Recognition of a thioesterase domain by a helical minibinder

The target was a thioesterase domain-containing protein. Its binding site lay across a β-sheet and the adjoining loops, where nonpolar side chains sat among polar and positively charged ones.

Target sequence: MPADKLAADKLKADGWKIAETTGFLSLIGPLWERLKDGSLELALITEDKHHNRRGLVQGGVIMTFADRACGMAARFVSGKPTLATVQLDTHFVEAGKIGEILTTRPRVVRSTRSLIFITTEVTVEKRCIAMANGVFKILKTES

Starting binder, 64 residues in three helices: MLDFDAMTDEELFELMKAGNRALASGDFSDDDALAFLESMDDLSDEEEDALGDRILEAARRLYQ

A model of the two together, with the target as the first chain:
Amino acid sequence: MPADKLAADKLKADGWKIAETTGFLSLIGPLWERLKDGSLELALITEDKHHNRRGLVQGGVIMTFADRACGMAARFVSGKPTLATVQLDTHFVEAGKIGEILTTRPRVVRSTRSLIFITTEVTVEKRCIAMANGVFKILKTES
Amino acid sequence: MLDFDAMTDEELFELMKAGNRALASGDFSDDDALAFLESMDDLSDEEEDALGDRILEAARRLYQ
């Protein structure tokens, strides 16, 4: 659709790049990422494939988006590649509409040697549509 | 100071969730959340790593 191309052009102009993904993330993607002021950000252009039965953005898409962003931030700050999600609390505040661009900028609120506590808001421009807070465990090297 | 060794895995997991909520909101009025976070600060690196492993295993066991 022309609207999708316009959204992609805006993201490119603002320094966003398509993230490398596989599997399920590629199915809901493309996901966009950037590093701004030392913080990782993630974006998703919402399309018809993301709708629920009411024509709004599926809650599962929002949850997957938030989980991916938090996991990226946890790996970024810890420098460790292998993490397990222990918990991800998600609060749906407002509906997302198809065609809107979701953005999120996860914030590490506490990091210990093996646990990382992260919160993030999923927004459309300045409108918060969901909040997520997660706990991630840094896994020991398995080999 | 909480004695994590005296707690069940379920009790520990609920305390971790309370701590997570407090960190996310910035509201530390929940005594359980505050006690968890303060007790975690007193752990050595090795004790903290073991606690984290236990929390992860508790999550896996509770949701099987």

Every structure and every judgement of binding here came from computation, and none from measurement. Residues cited with numbers up to 64 belong to the binder, and those with higher numbers to the target. At the start, binder helix 1 lay over the target's V86, Q87, F117 and V135, helix 2 reached R110, and helix 3 met the T112–S114 loop, K137 and K140. Each candidate was made from, and compared with, the best design so far.

1. The computed verdict on L37M with L56S was reduced binding. L37, in helix 2, had rested against the target's R110, and L56, in helix 3, against A84 and K137. The candidate could not be placed reliably on the target. A small, polar serine would plausibly cover less nonpolar surface than leucine, although L37M may have contributed. The starting design was retained.

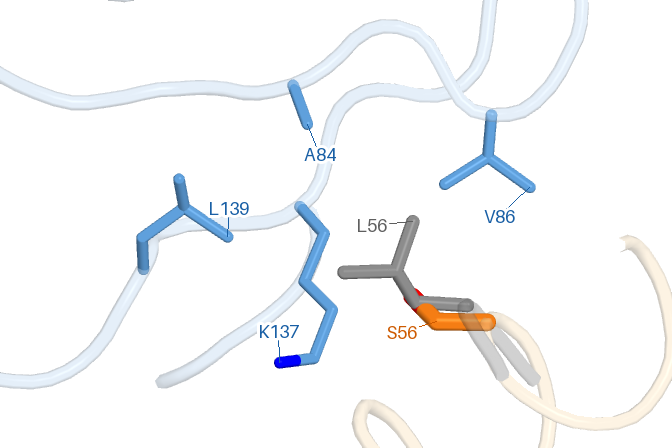
L56S beside the target's A84, V86, K137 and L139, with the old side chain in gray, the new one in orange and target residues in blue. Here and below, any dashes link polar atoms that lie close in one sampled model; a bond that most other predictions lack is treated as absent in the text.

2. With F13A and R21Q in helix 1, the binder was predicted to bind about equally well. Alanine gave up the contact between F13 and the target's V86, while position 21 only grazed D89 as either arginine or glutamine. The phenyl ring therefore seemed to contribute little in this setting. Neither mutation was kept.

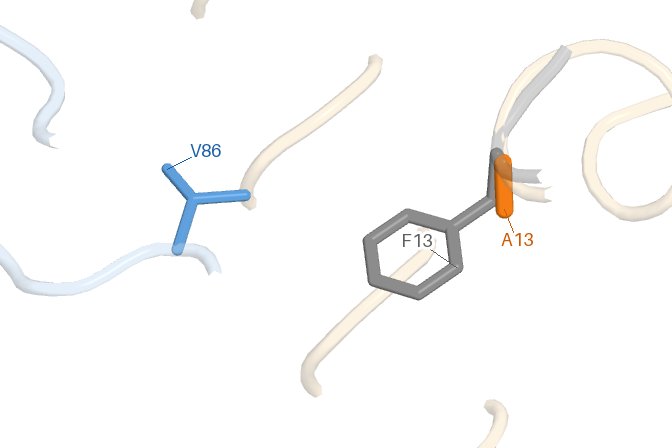
F13A near the target's V86.

3. The N20L and D53S variant, modelled with the target, was seemingly a stronger binder. In helix 1, N20 had hydrogen-bonded to Q87 while lying against F117 and V135. Leucine lost that bond but spread over F117, N133, G134 and V135. In helix 3, S53 merely brushed K137, whereas aspartate had formed salt bridges with K137 and K140. Broader nonpolar packing probably outweighed the lost polar contacts, though the mutations were not separated. This became the best design so far.

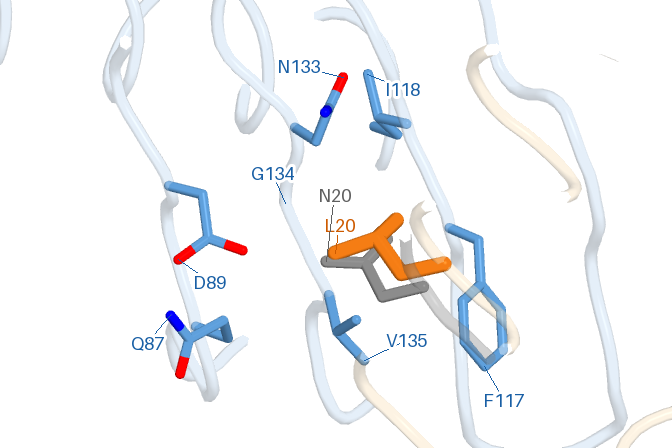
N20L among the target's Q87, F117, N133, G134 and V135.

4. For L20N with E48D, the predicted verdict was reduced binding. N20 regained its bond to Q87 and withdrew from N133 and G134. In helix 3, the shorter D48 still hydrogen-bonded to the target's T112 and S114 but packed less against them, and the binder's M40 lost contact with F117. The result fitted a preference for leucine at position 20 without proving it, and both mutations were discarded.

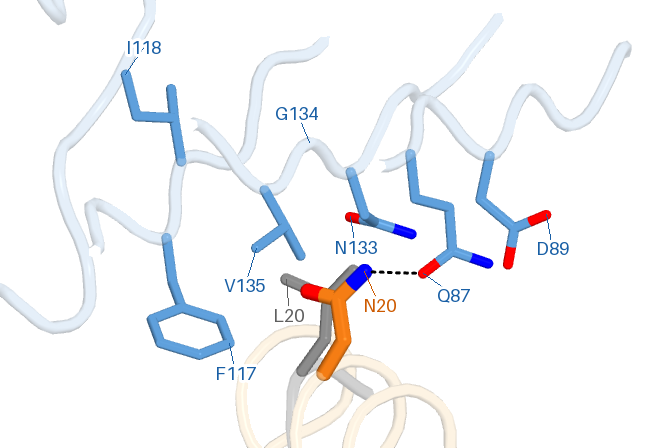
L20N with the target's Q87, F117, N133, G134 and V135.

5. Once K17N and E48W were made, the binder was expected to bind far worse. K17, in helix 1, had leaned on the target's Q87. E48 had hydrogen-bonded to T112 and to both the side chain and backbone of S114. No dependable complex emerged, but a bulky indole seemed poorly suited to replacing a hydrogen-bond acceptor at this loop. The share due to K17N was unknown, and the pair was dropped.

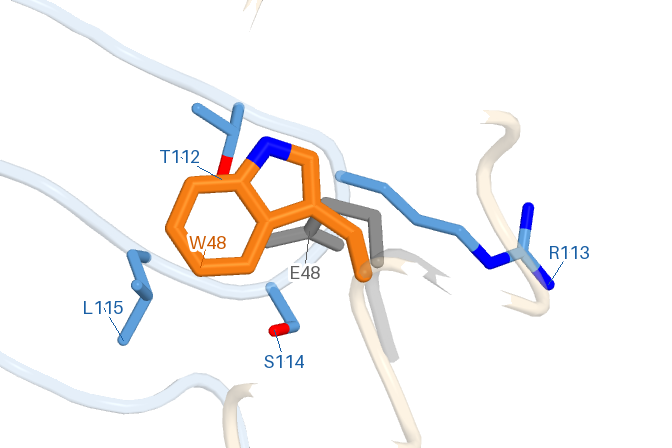
E48W laid onto the earlier design's pose, beside the target's T112, R113, S114 and L115.

6. The E48I and L56M variant appeared in modelling to be a far weaker binder. Its position on the target was uncertain, leaving only the old contacts as evidence. Isoleucine could not have supplied the side-chain hydrogen bonds of E48, and a flexible methionine may have fitted A84, V86 and K137 less well than L56 had. Neither was carried forward.

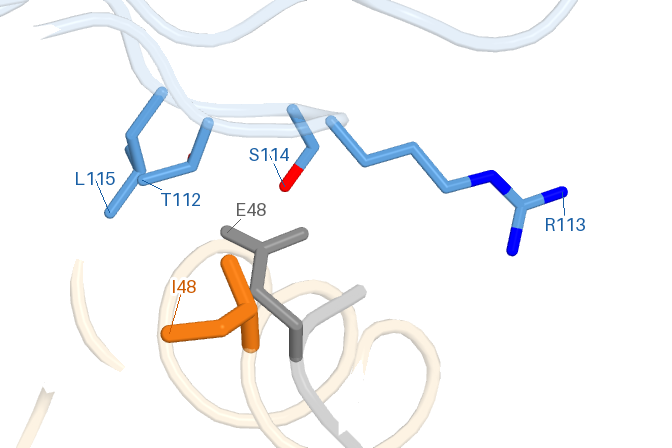
E48I next to the target's T112, R113, S114 and L115.

7. The computed verdict on L20Y with L23Y was greatly reduced binding. Both helix 1 leucines had touched the target's F117, with L20 also covering N133 to V135 and L23 reaching V109 and R110. The candidate found no convincing binding arrangement, perhaps because one or both rings were too large for the space between helix and sheet. The leucines stayed.

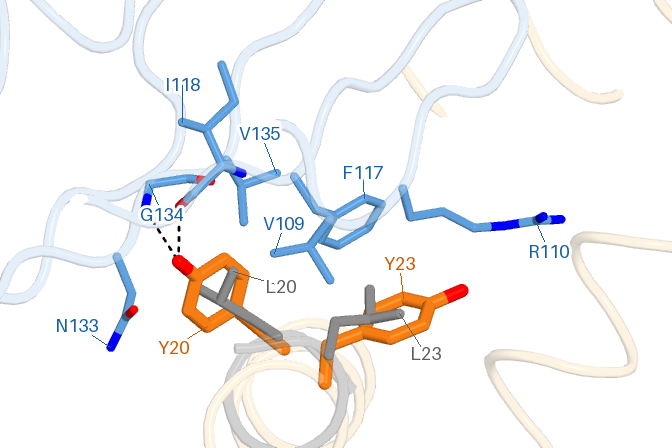
L20Y and L23Y with the target's V109, R110, F117 and N133 to V135.

8. With D45V, E48S and L56V in helix 3, the binder was predicted to bind far worse. D45 had formed a salt bridge with the target's R113, E48 had bonded to the same loop, and L56 had covered A84, V86 and K137. The new contacts could not be established. Lost charge, the short reach of serine and the modest helix propensity of valine were all possible causes. The candidate was set aside.

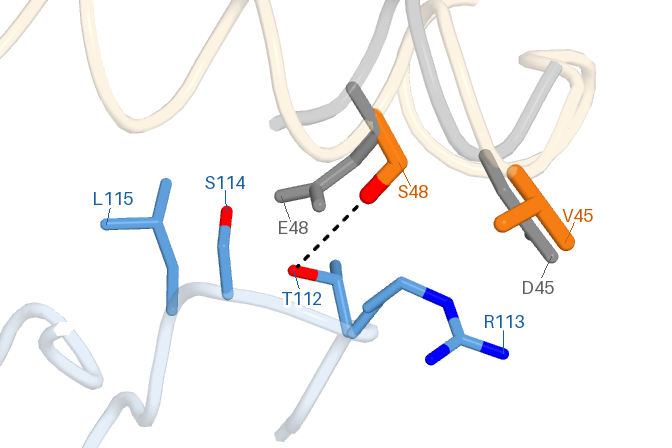
E48S and D45V alongside the target's T112, R113, S114 and L115.

9. The L20Y and E48N variant was, by prediction, a far weaker binder. It altered both the packing against the target's F117 and the bonding to T112 and S114, and yielded no trustworthy complex. Its sharing of L20Y with candidate 7 suggested crowding at position 20, but this pair alone could not reveal the effect of E48N. The best design so far was unchanged.

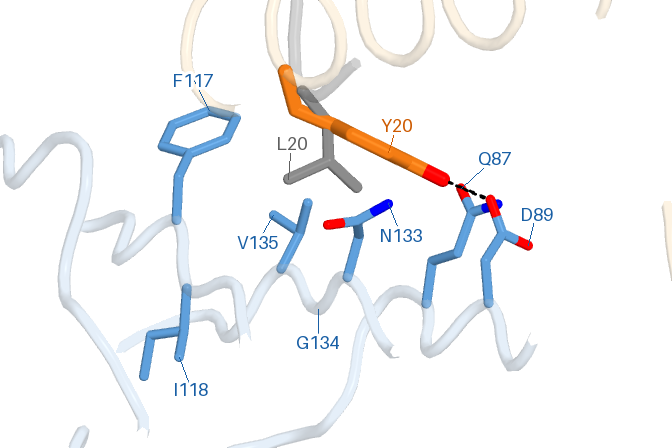
L20Y near the target's Q87, F117, N133, G134 and V135.

10. For L12A, F13Y and E48N together, the computed verdict was improved binding. Position 12, in helix 1, made no lasting target contact before or after. Y13 exchanged packing against V86 and Q87 for a hydrogen bond to Q87. N48 preserved the bonds to T112 and S114 and added one from its own backbone to S114, so the loop apparently did not require a negative charge here. No single mutation could be credited, but the result pointed to L20Y as the likelier problem in candidate 9. All three were carried forward.

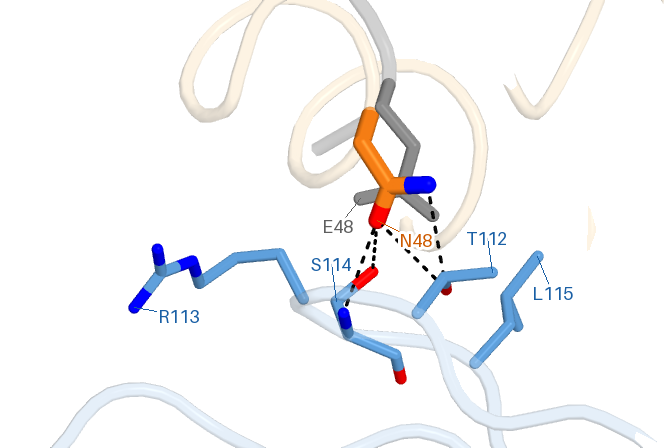
E48N beside the target's T112, R113, S114 and L115.

11. When M16P and L37Y were introduced, the binder was expected to bind far worse. M16 had lain across the target's V86, F117 and V135, while L37 by now only skimmed R110. No reliable placement was found. Proline, which lacks a backbone amide hydrogen, may have distorted helix 1 as well as removing that packing, and the larger Y37 may have added strain. Both were rejected.

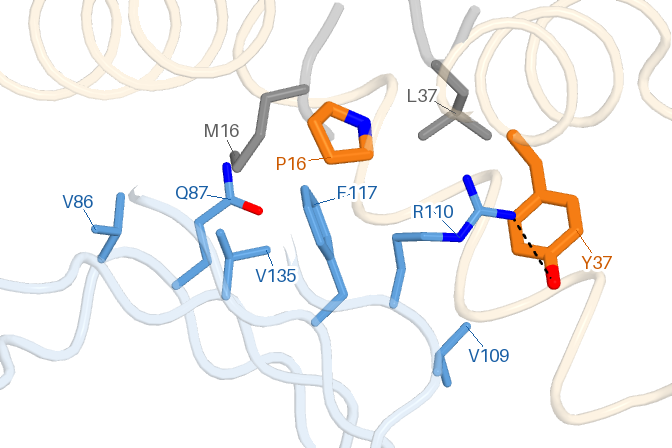
M16P and L37Y with the target's V86, R110, F117 and V135.

12. The F36L and S53N variant was modelled as a far weaker binder, with no well-defined position on the target. F36, in helix 2, had made only marginal contact with F117, as had S53 with K137, so the contacts did not explain so large a loss. F36 may have supported the binder's own fold. Neither mutation was kept.

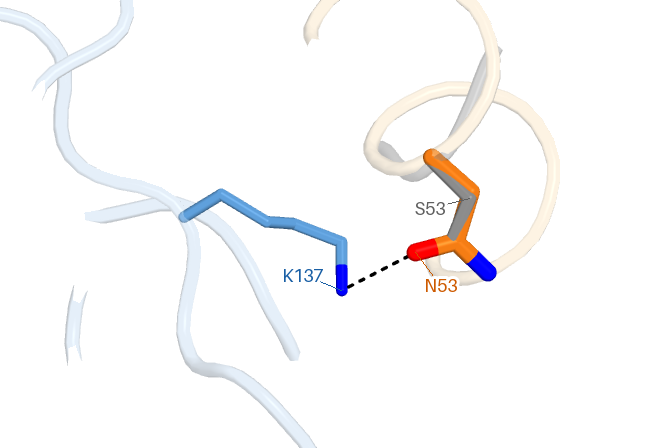
S53N near the target's K137.

13. The predicted verdict on D31P with L62E was greatly improved binding. Neither position 31, in helix 2, nor position 62, in helix 3, engaged the target consistently before or after, so direct contacts offered no explanation. Proline might have steadied the beginning of helix 2, or glutamate might have suited an exposed position, but both ideas were conjecture. This candidate became the best design so far.

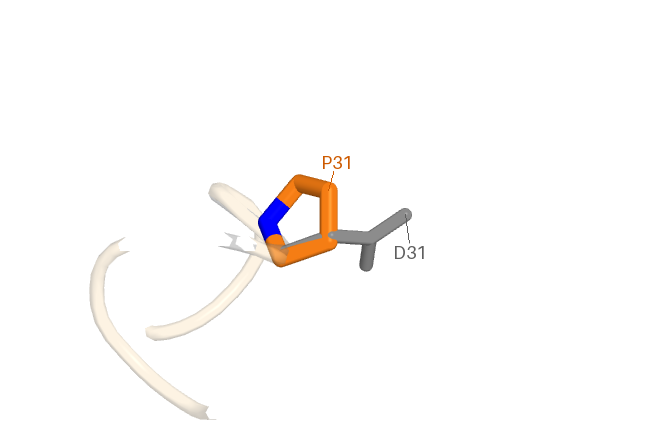
D31P in the binder, with no target residue close enough to be drawn.

14. With D42A in helix 2 and L51V in helix 3, the binder was predicted to bind far worse. Neither position held a persistent target contact in either form. Elsewhere, the binder's M40 moved from the target's F117 to L115, and L37 settled against R110 and F117. This suggested an indirect effect on how helix 2 was seated. The pair was discarded.

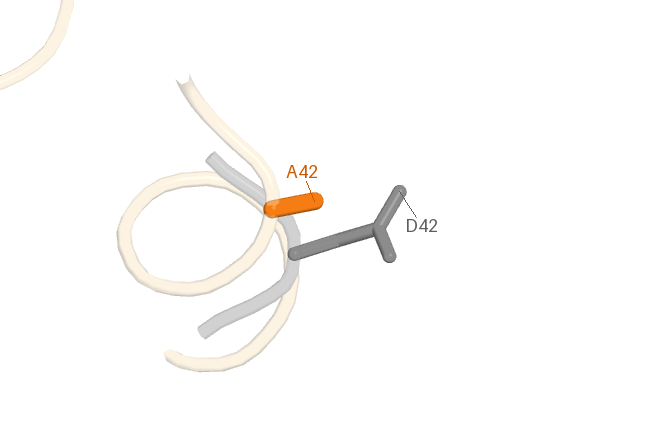
D42A in the binder, with no target residue near enough to show.

15. The L20N, N48E and E62L variant, which restored three starting residues, was a far weaker binder in the model. N20 again bonded to Q87 at the expense of contact with N133 and G134, while Y13 lost its bond to Q87 and M16 left V86. E48 still bound the loop but lacked the bond from its own backbone, and L62 remained off the interface. New contacts between L37 and R110 evidently did not compensate. The reversions, whose effects could not be separated, were dropped.

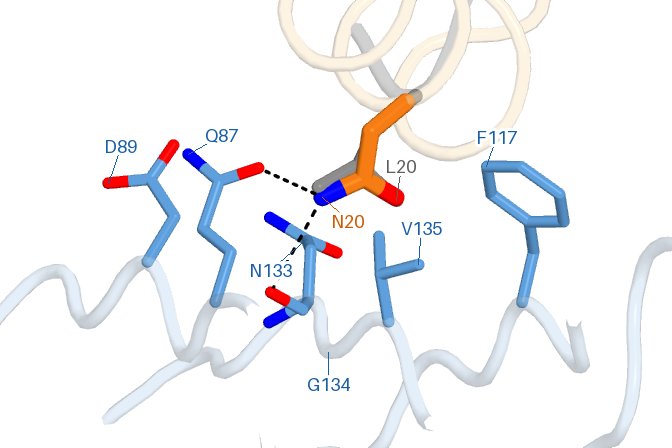
L20N among the target's Q87, D89, F117 and N133 to V135.

16. The computed verdict on G19A with D42A was greatly reduced binding. The added methyl group in helix 1 just reached the target's F117, while position 42 stayed out of contact. K17 lost its hold on Q87, and M40 again shifted from F117 to L115. The parallel with candidate 14 cast suspicion on D42A, although crowding by A19 was also possible. Neither was adopted.

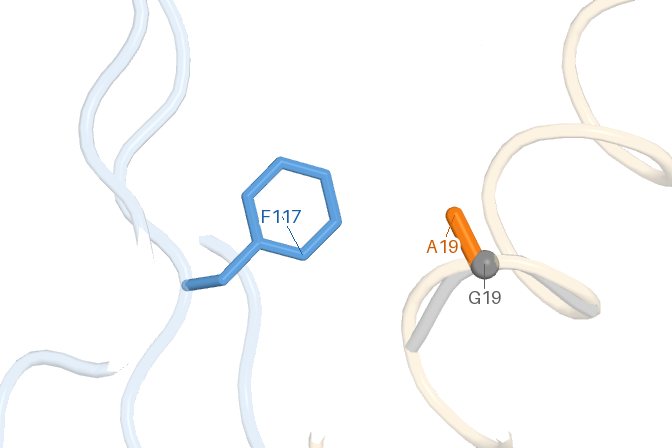
G19A next to the target's F117.

17. Once L37Y and D41Y were made in helix 2, the binder was expected to bind far worse. D41 had formed a salt bridge with the target's R110, which L37 touched only lightly. The new complex could not be modelled with confidence. Loss of the charge pair was a plausible cause, as was added bulk, since L37Y had also appeared in candidate 11. The earlier residues were retained.

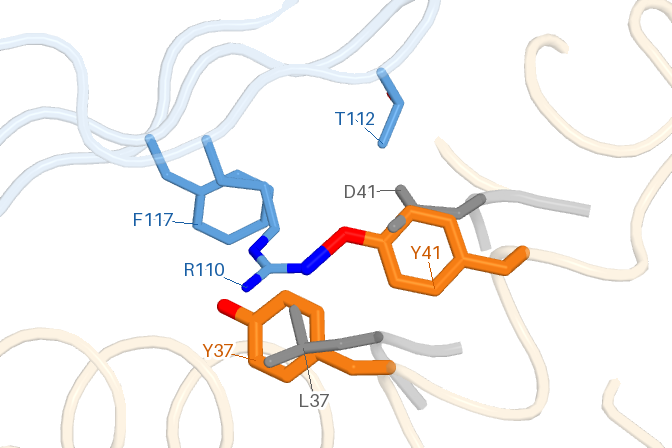
L37Y and D41Y beside the target's R110, T112 and F117.

18. The L23T and I55F variant, modelled in the complex, was seemingly a far weaker binder. The smaller, more polar T23 kept contact with R110 but lost V109 and F117. In helix 3, F55 pressed against L115, whereas isoleucine had only grazed L115 and V86. Although L37 gained contact with R110, M16 left V86 and F117, and L56 left K137. Either mutation could have loosened the nonpolar packing, and neither was kept.

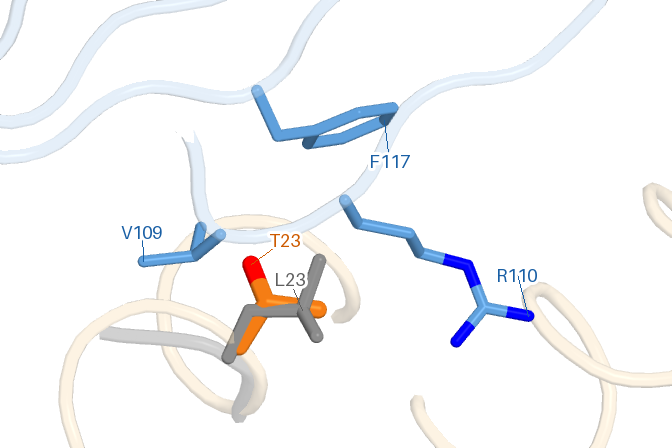
L23T with the target's V109, R110 and F117.

The best design overall was candidate 13, which carried L12A, F13Y, N20L, D31P, E48N, D53S and L62E. It was predicted to bind far better than the starting design, and its interface was modelled with confidence.

Final sequence: MLDFDAMTDEEAYELMKAGLRALASGDFSDPDALAFLESMDDLSDEENDALGSRILEAARREYQ

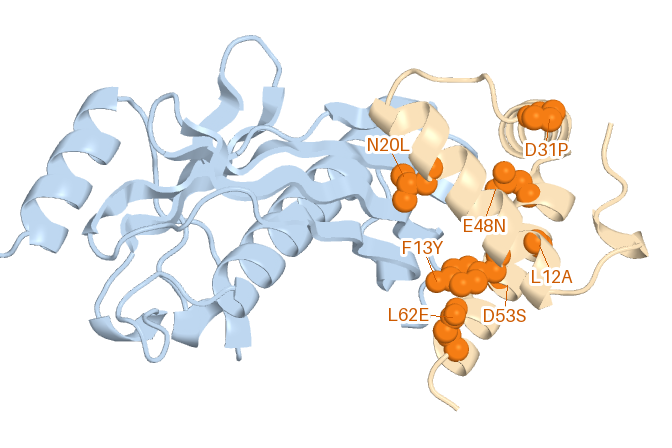
The whole final complex, with the target in pale blue, the binder in pale orange and the side chains that differ from the start as orange spheres.

The predictions favored a nonpolar centre of moderate bulk, with the binder's M16, L20, L23 and M40 gathered around the target's F117, and L56 covering A84, V86 and K137. Around it they favored polar partners: Y13 for Q87, and a side chain at position 48 able to hydrogen-bond to T112 and S114, asparagine in the best design. The acidic D41, D45 and D49 paired with R110, R113 and K137, respectively, whereas the charge at position 53 was dispensable. Away from the interface, the predictions favored P31 together with E62, and the retention of D42.

Because mutations came in groups, the features to avoid were inferred rather than isolated. Weaker predicted binding accompanied tyrosine at binder positions 20, 23, 37 or 41, proline at 16, small polar residues at 20 or 23, tryptophan, isoleucine or serine at 48, and every replacement tried for L56.